# Shaping a nanobody against the thioesterase YbgC

The target is YbgC, an acyl-CoA thioesterase from Rhodospirillales. The sequence used may represent just one domain of the protein.

Target sequence: MIRKFELSQAGMNGGEFVHPVRVYYEDTDAAGLVYYANYLRFAERARTEMTRMLGLEQGKLGQERDLYFVVRRCHADYRAPARLDDLLEIATRITALGGASMEMAQVVRRHAIELVRLDVRLACINGAGRPVRIPEDVYHVFQGVVDASTRQG

Starting nanobody: QVQLVETGGGLVQTGGSLRLSCKASGRSARYYPMGWFRQAPGKERDFVAKISSSGDSTTYADSVKGRFTISRDNASNMVYLLMNNLKPEDTAVYYCAATILAGPGIVSPEQYFYWGQGTQVTVSS

Co-folded model of the target and the binder:
């Protein structure tokens, strides 16, 4: 098995997108550990970079198509802490795809050790905040990621 | 699921032209970036050209720039490779491939998820 570990590189393998994050001082709390809410920010960066690699720039989707993906639900399981200077991998997979929704599993890990698991449900909405169906072209790209994940599974 | 079938290969003289075609199964294929790769005898599979799902962005290997043109027609689910000014070193099996990944760095065979069976192009002296 060969994996890319370099901080400057993000990558997709078998429907799993990996985004590296270095823990900085600003990410830690008084106990010297990553403040729990910051894992949501790391996860958001990973989702953003995944969609960029798929050719689905969030700015263009919003500006040109009035289309937004927003988190509606997040379940987090904090198993072990991350600390200053840790190099983390945020692994993202799409676990379910609906007409106006999407579910993702996001795992924060240090080397091979899982630290935090996030299960995220996103809703596809317009600028007025109303649910809308995922357009066919966007849906098929995300479906391609789902298909690649089941092959790896 | 995407299935790809190449046609249009054959024997051609140096300086000649060929157009390869790749028929993609299903309407979902029109949403995927597509590419052409080639494999000469005794060599690894090499990148030739790729085209975005919309057709607006193309990338070519240096060895084919100015001679080869990739295009697509999403109404017919076809991807084309027009090969002009062919040289003996262009002799290879040519493969159509598809991916879900976008961007200019998507030029390695490992980054493509669907492949055709290939069509032979032979350029004689």
């Amino acid at each position: 098995m060969i994996r890319k570990f370099e901080l400057s590189q993000a990558g997709m393998n078998g429907g799993e997108f990996v985004h590296p994050v270095r823990v900085y001082y600003e990410d830690t709390d008084a106990a010297g550990l990553v403040y729990y809410a910051n894992y949501l920010r790391f996860a958001e960066r990973a989702r953003t970079e995944m969609t960029r690699m798929l050719g689905l720039e969030q700015g263009k989707l919003g500006q040109e198509r009035d289309l937004y993906f927003v988190v509606r639900r997040c379940h987090a399981d904090y198993r072990a802490p991350a600390r200053l200077d840790d190099l983390l991998e945020i692994a993202t997979r799409i676990t379910a795809l609906g007409g106006a929704s999407m579910e993702m599993a996001q795992v924060v890990r240090r080397h091979a050790i899982e630290l935090v698991r996030l299960d995220v449900r996103l809703a596809c909405i317009n600028g007025a905040g109303r649910p809308v169906r995922i357009p066919e072209d966007v849906y098929h790209v995300f479906q391609g990621v789902v298909d690649a994940s089941t092959r790896q599974g | 699921q995407v299935q790809l079938v190449e046609t249009g290969g054959g024997l051609v003289q140096t300086g000649g032209s060929l157009r390869l075609s790749c028929k993609a199964s299903g309407r979902s294929a029109r949403y995927y970036p597509m590419g052409w790769f080639r494999q000469a005898p005794g060599k690894e599979r090499d990148f030739v050209a790729k085209i975005s799902s919309s057709g607006d962005s193309t990338t070519y290997a240096d060895s084919v720039k100015g001679r080869f043109t990739i295009s697509r027609d999403n109404a017919s689910n076809m991807v084309y490779l027009l090969m002009n000014n062919l040289k003996p070193e262009d002799t290879a099996v040519y493969y159509c491939a598809a991916t879900i990944l976008a961007g200019p760095g998507i030029v390695s065979p490992e980054q493509y998820f669907y492949w055709g069976q290939g069509t032979q192009v032979t350029v004689s002296s």

The target's site is mostly helical, comprising Met53, Leu54 and a stretch from Glu136 to Arg151, alongside Gly11 and Met12 on a strand and Gly55 in a loop. The nanobody meets it with CDR1 and CDR3, numbered here sequentially along the chain rather than by an antibody scheme.

All structures here are models, so every effect on binding is predicted, not measured. Each variant mutates the reference, the best nanobody so far, which is initially the starting design.

## What does Y31F/L101Y do to the starting design?

Predicted affinity is much lower, and the variant has no reliable pose. In the reference, CDR1's Tyr31 hydrogen-bonds to target Glu136 and packs against Glu136, Asp137 and His140, while CDR3's Leu101 rests on target Met12 and Met53. Phenylalanine lacks the hydroxyl that can bond to Glu136, a plausible cost, but the two mutations cannot be judged separately.

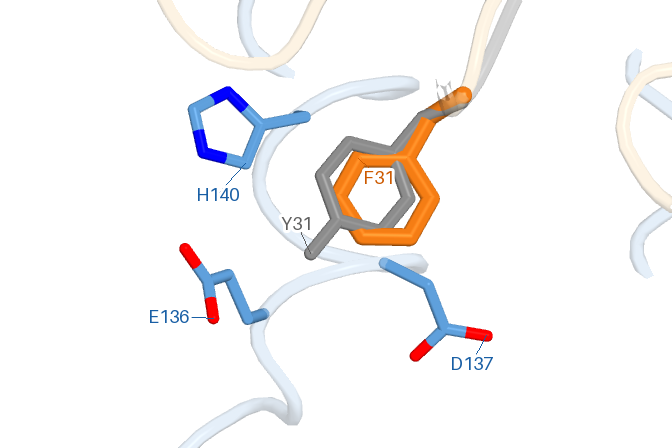
Y31F, laid onto the earlier pose, beside target Glu136, Asp137 and His140, with the old side chain gray, the new one orange and the target blue. The close-ups each come from a single predicted structure, whose polar contacts are dashed; a bond that most other predictions lack is treated as absent in the text.

## How does Y31K/Y32N fare?

It ranks far lower, and its placement is uncertain. Both CDR1 tyrosines go, including Tyr32, which hydrogen-bonds to the backbone of target His140. Lysine might seem suited to the target's acidic Glu136 and Asp137, but charge may be a poor substitute for a ring's packing.

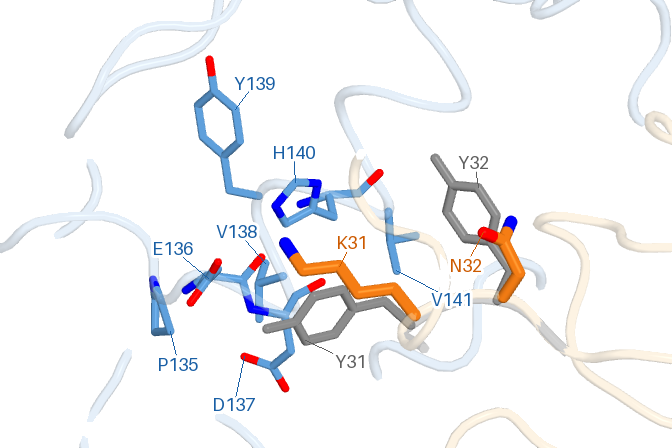
Y31K/Y32N, laid onto the earlier pose, along target residues Pro135 to Val141.

## What happens with T99A/I100P?

Computed binding goes down sharply, leaving no dependable pose. In CDR3, Thr99 has no stable target contact, but Ile100 sits against target Leu54, Gly144 and Val145. Proline shortens that hydrophobic reach and constrains the backbone, either of which could unsettle the loop.

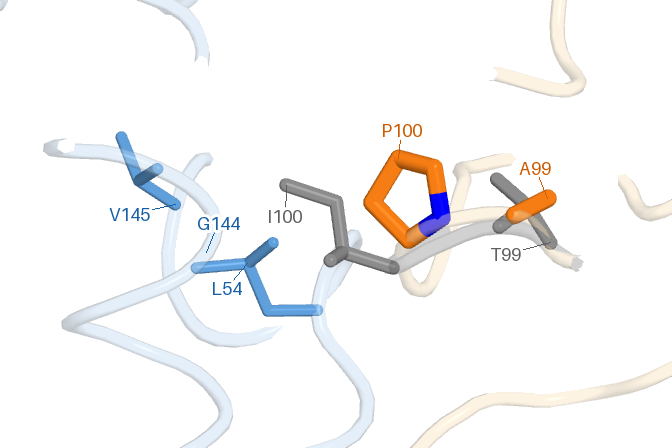
T99A/I100P, laid onto the earlier pose, near target Leu54, Gly144 and Val145.

## Where does S28D/I100V rank?

It ranks far below the reference, without a convincing pose. CDR1's Ser28 lies against target His140, and aspartate brings a negative charge toward an already acidic helix. Valine keeps isoleucine's branching but loses a carbon, perhaps loosening the fit against target Leu54 and Val145.

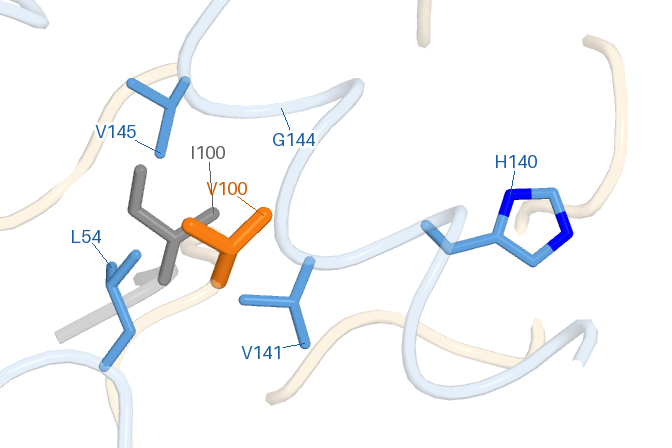
I100V among target Leu54, His140, Val141, Gly144 and Val145.

## What is the effect of I100W/L101I?

Predicted affinity is far lower, and the model cannot place the nanobody with confidence. Both positions stay hydrophobic, so shape is the likelier issue. Tryptophan may crowd the surface around target Gly144, while isoleucine branches closer to the backbone than the leucine that meets target Met12 and Met53.

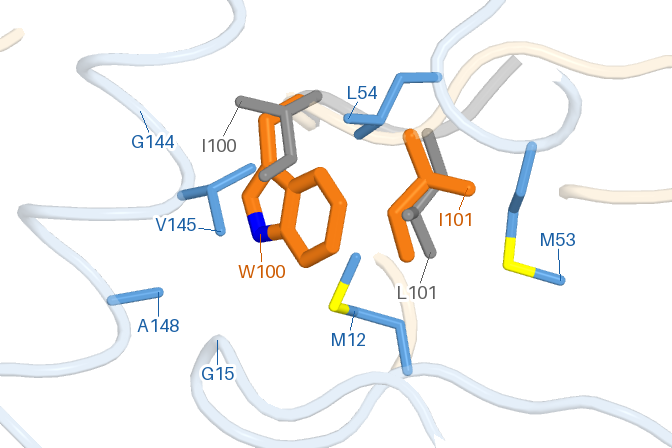
I100W/L101I, laid onto the earlier pose, with target Met12, Gly15, Met53, Leu54, Gly144, Val145 and Ala148.

## How does L101K/Y114N compare?

Computed binding drops steeply, and no clear pose emerges. Lysine puts a charge where Leu101 meets two target methionines, probably a poor match. Asparagine also removes the ring of CDR3's Tyr114, although that residue only grazes target Asp147.

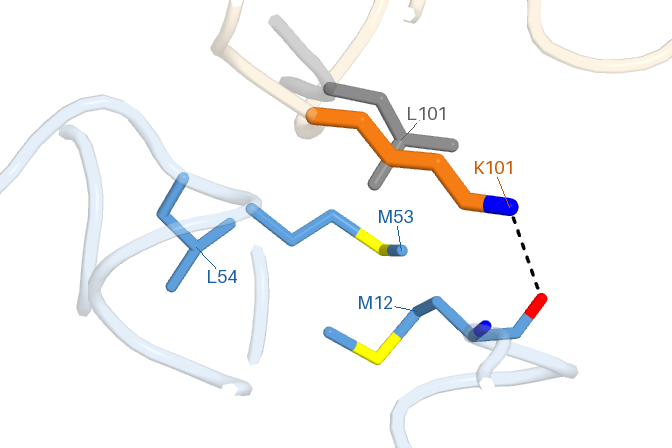
L101K beside target Met12, Met53 and Leu54.

## What comes of Y31H/I100F?

This variant ranks much lower, with an unresolved binding position. Histidine is shorter than Tyr31 and may not reach target Glu136. Phenylalanine sets a rigid ring where Ile100 fits against target Leu54, Gly144 and Val145. Either could account for the loss.

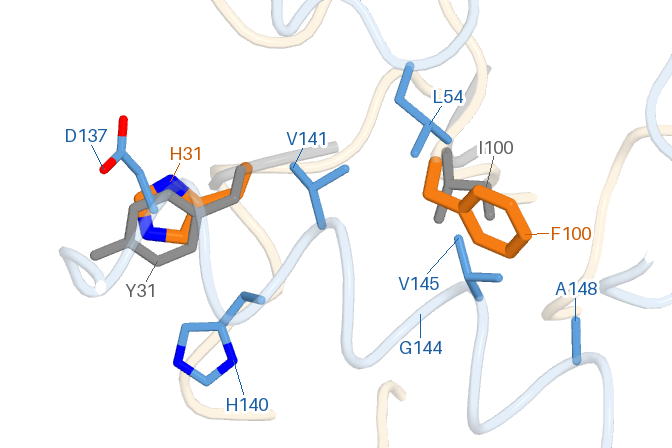
Y31H/I100F with target Leu54, Asp137, His140, Val141, Gly144, Val145 and Ala148.

## How does the model treat S28T/T99S?

Predicted affinity is much lower, and the pose is unreliable. Ser28 gains a methyl group beside target His140, while Thr99 loses one at a position with no lasting target contact. The contacts do not explain so large an effect from such small changes.

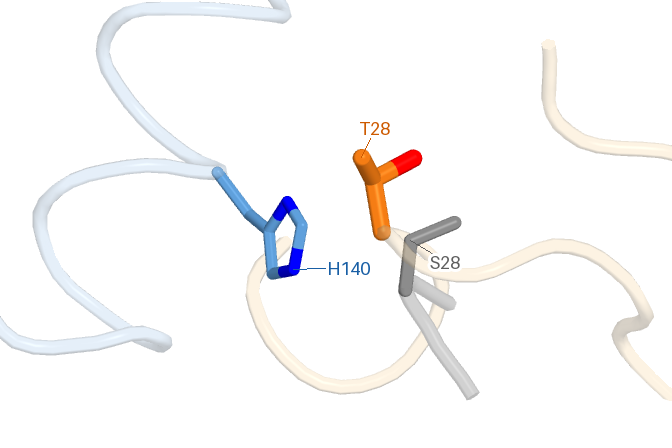
S28T next to target His140.

## And what about S28T/I106L?

It ranks far lower too, again lacking a trustworthy pose. CDR3's Ile106 makes no consistent target contact. The recurrence of S28T suggests that a branched side chain fits poorly beside target His140, though neither variant tests it alone.

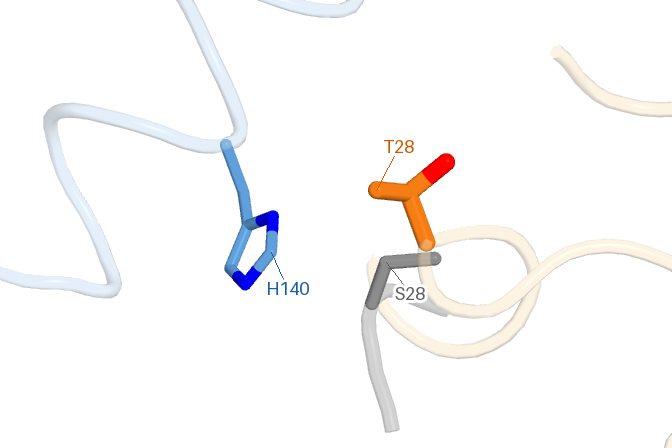
S28T and the target's His140.

## What does S28R/I100T change?

Computed binding goes down a long way, and the nanobody finds no settled position. Arginine is far larger than the serine touching target His140. Threonine brings a hydroxyl to the nonpolar patch at target Leu54 and Val145, where burying it would probably be costly.

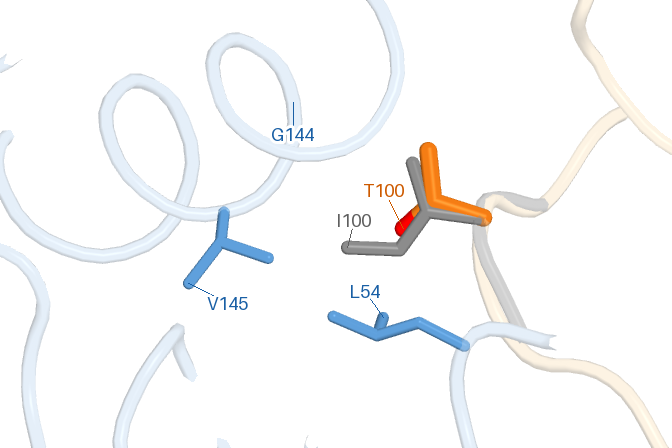
I100T, laid onto the earlier pose, near target Leu54, Gly144 and Val145.

## Where does L101F/Y114F land?

Predicted affinity is higher, and this variant becomes the reference. Where Leu101 touched target Met12 and Met53, Phe101 spreads across Gly11, Phe17, Met53 and Leu54. Phe114 packs against target Asp147 and Arg151, whereas the tyrosine only brushed Asp147. The nanobody's Tyr32 also trades its hydrogen bond to the His140 backbone for one to Asp147.

Broader packing by the two rings plausibly explains the gain, but their shares are unknown.

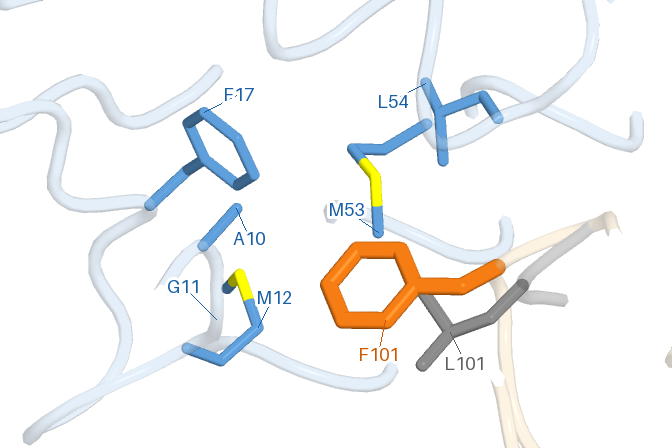
L101F among target Ala10, Gly11, Met12, Phe17, Met53 and Leu54.

## What does I106F/F113Y do to this reference?

Computed binding falls heavily, with no credible pose. In this reference, Ile106 lightly touches target Met53, and CDR3's Phe113 lies against target Met12 and Ala148. A hydroxyl at 113 may not suit that nonpolar contact, or the added bulk at 106 may disturb the loop.

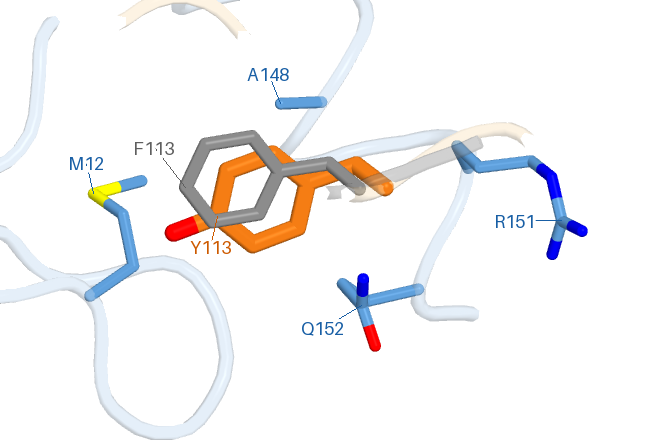
F113Y beside target Met12, Ala148, Arg151 and Gln152.

## How does Y31F/F113V turn out?

It ranks far lower, and its pose is in doubt. Valine probably cannot cover target Met12 and Ala148 as Phe113 does. Y31F again removes the hydroxyl facing target Glu136. Every replacement of Tyr31 has accompanied a large predicted loss, though always alongside another mutation.

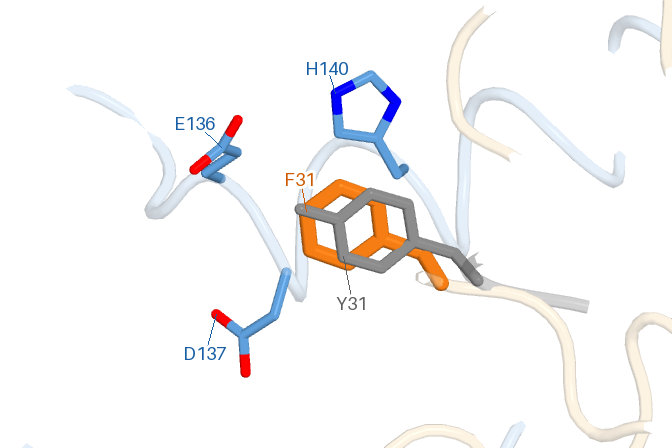
Y31F near target Glu136, Asp137 and His140.

## What follows from I100L/F114E?

Predicted affinity is much lower, with no well-defined pose. Ile100 now touches target Met12 and Ala148 as well as Leu54, Gly144 and Val145, a fit that even its isomer may not reproduce. Glutamate at 114 could pair with target Arg151, but it gives up the ring's packing and may repel Asp147.

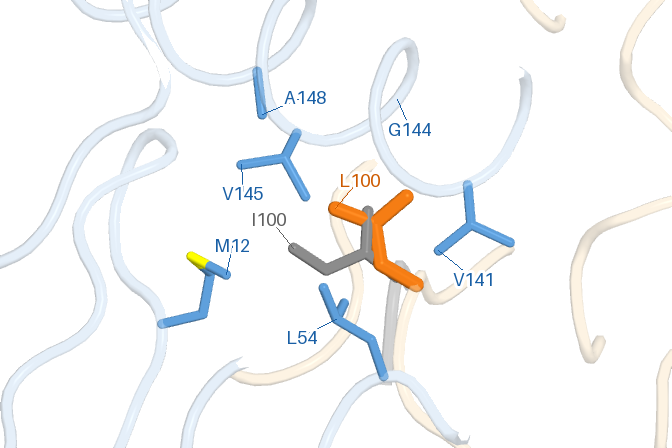
I100L among target Met12, Leu54, Val141, Gly144, Val145 and Ala148.

## What does R27P/F101Y do?

Computed binding goes up substantially, making this the new reference. Tyr101 hydrogen-bonds to the backbone of target Met12 and packs against Met12 and Met53, giving up phenylalanine's contacts with Gly11, Phe17 and Leu54. In CDR1, Arg27 had no persistent target contact, and Pro27 just skims His140.

The new hydrogen bond may anchor CDR3, and proline may stiffen CDR1, but neither is tested alone. Tyr101 also appeared in Y31F/L101Y, which suggests that the loss there came from Y31F or from the different surrounding sequence.

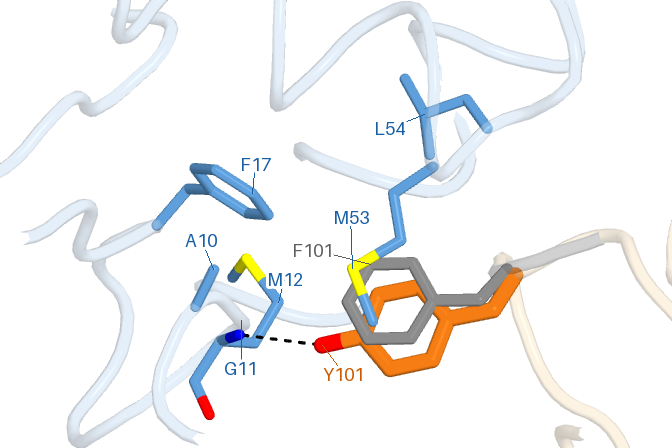
F101Y with target Ala10, Gly11, Met12, Phe17, Met53 and Leu54.

## Which design ranks highest?

The best design carries R27P/L101Y/Y114F relative to the start. It ranks far higher than the starting nanobody, and its modeled interface is moderately confident.

Final sequence: QVQLVETGGGLVQTGGSLRLSCKASGPSARYYPMGWFRQAPGKERDFVAKISSSGDSTTYADSVKGRFTISRDNASNMVYLLMNNLKPEDTAVYYCAATIYAGPGIVSPEQYFFWGQGTQVTVSS

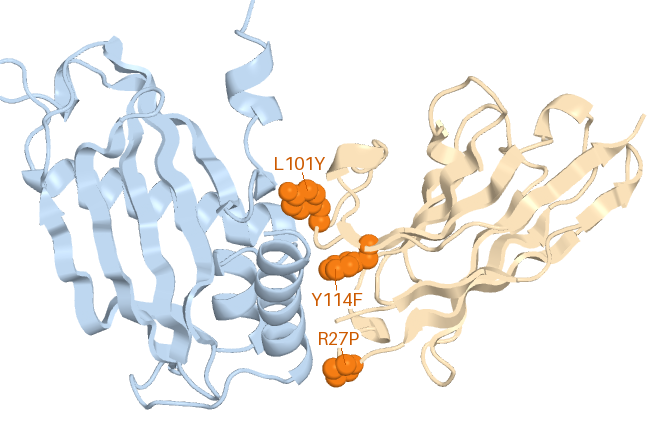
The final complex, with the target pale blue, the nanobody pale orange and side chains that differ from the start as orange spheres.

## What does this target want from a binder?

In CDR1, the predictions favor hydroxyl-bearing side chains along the target's polar helix. Small Ser28 hydrogen-bonds to His140, Tyr31 to Glu136 and Tyr32 to Asp147, with both rings also packing on the helix. Proline at 27 accompanies the best result.

In CDR3, they favor closely fitted hydrophobic shapes. Ile100 sits among target Met12, Leu54, Gly144, Val145 and Ala148. Position 101 suits an aromatic ring, with tyrosine also bonding to the Met12 backbone, while Ala102 makes a backbone-to-backbone hydrogen bond with Met53. Phe113 and Phe114 together cover target Met12, Asp147, Ala148 and Arg151.

The predictions disfavor replacing Tyr31, Ile100 or Phe113, enlarging Ser28, and adding charge at 101 or 114. Because every variant pairs two mutations, these are patterns across designs rather than proven effects of single residues.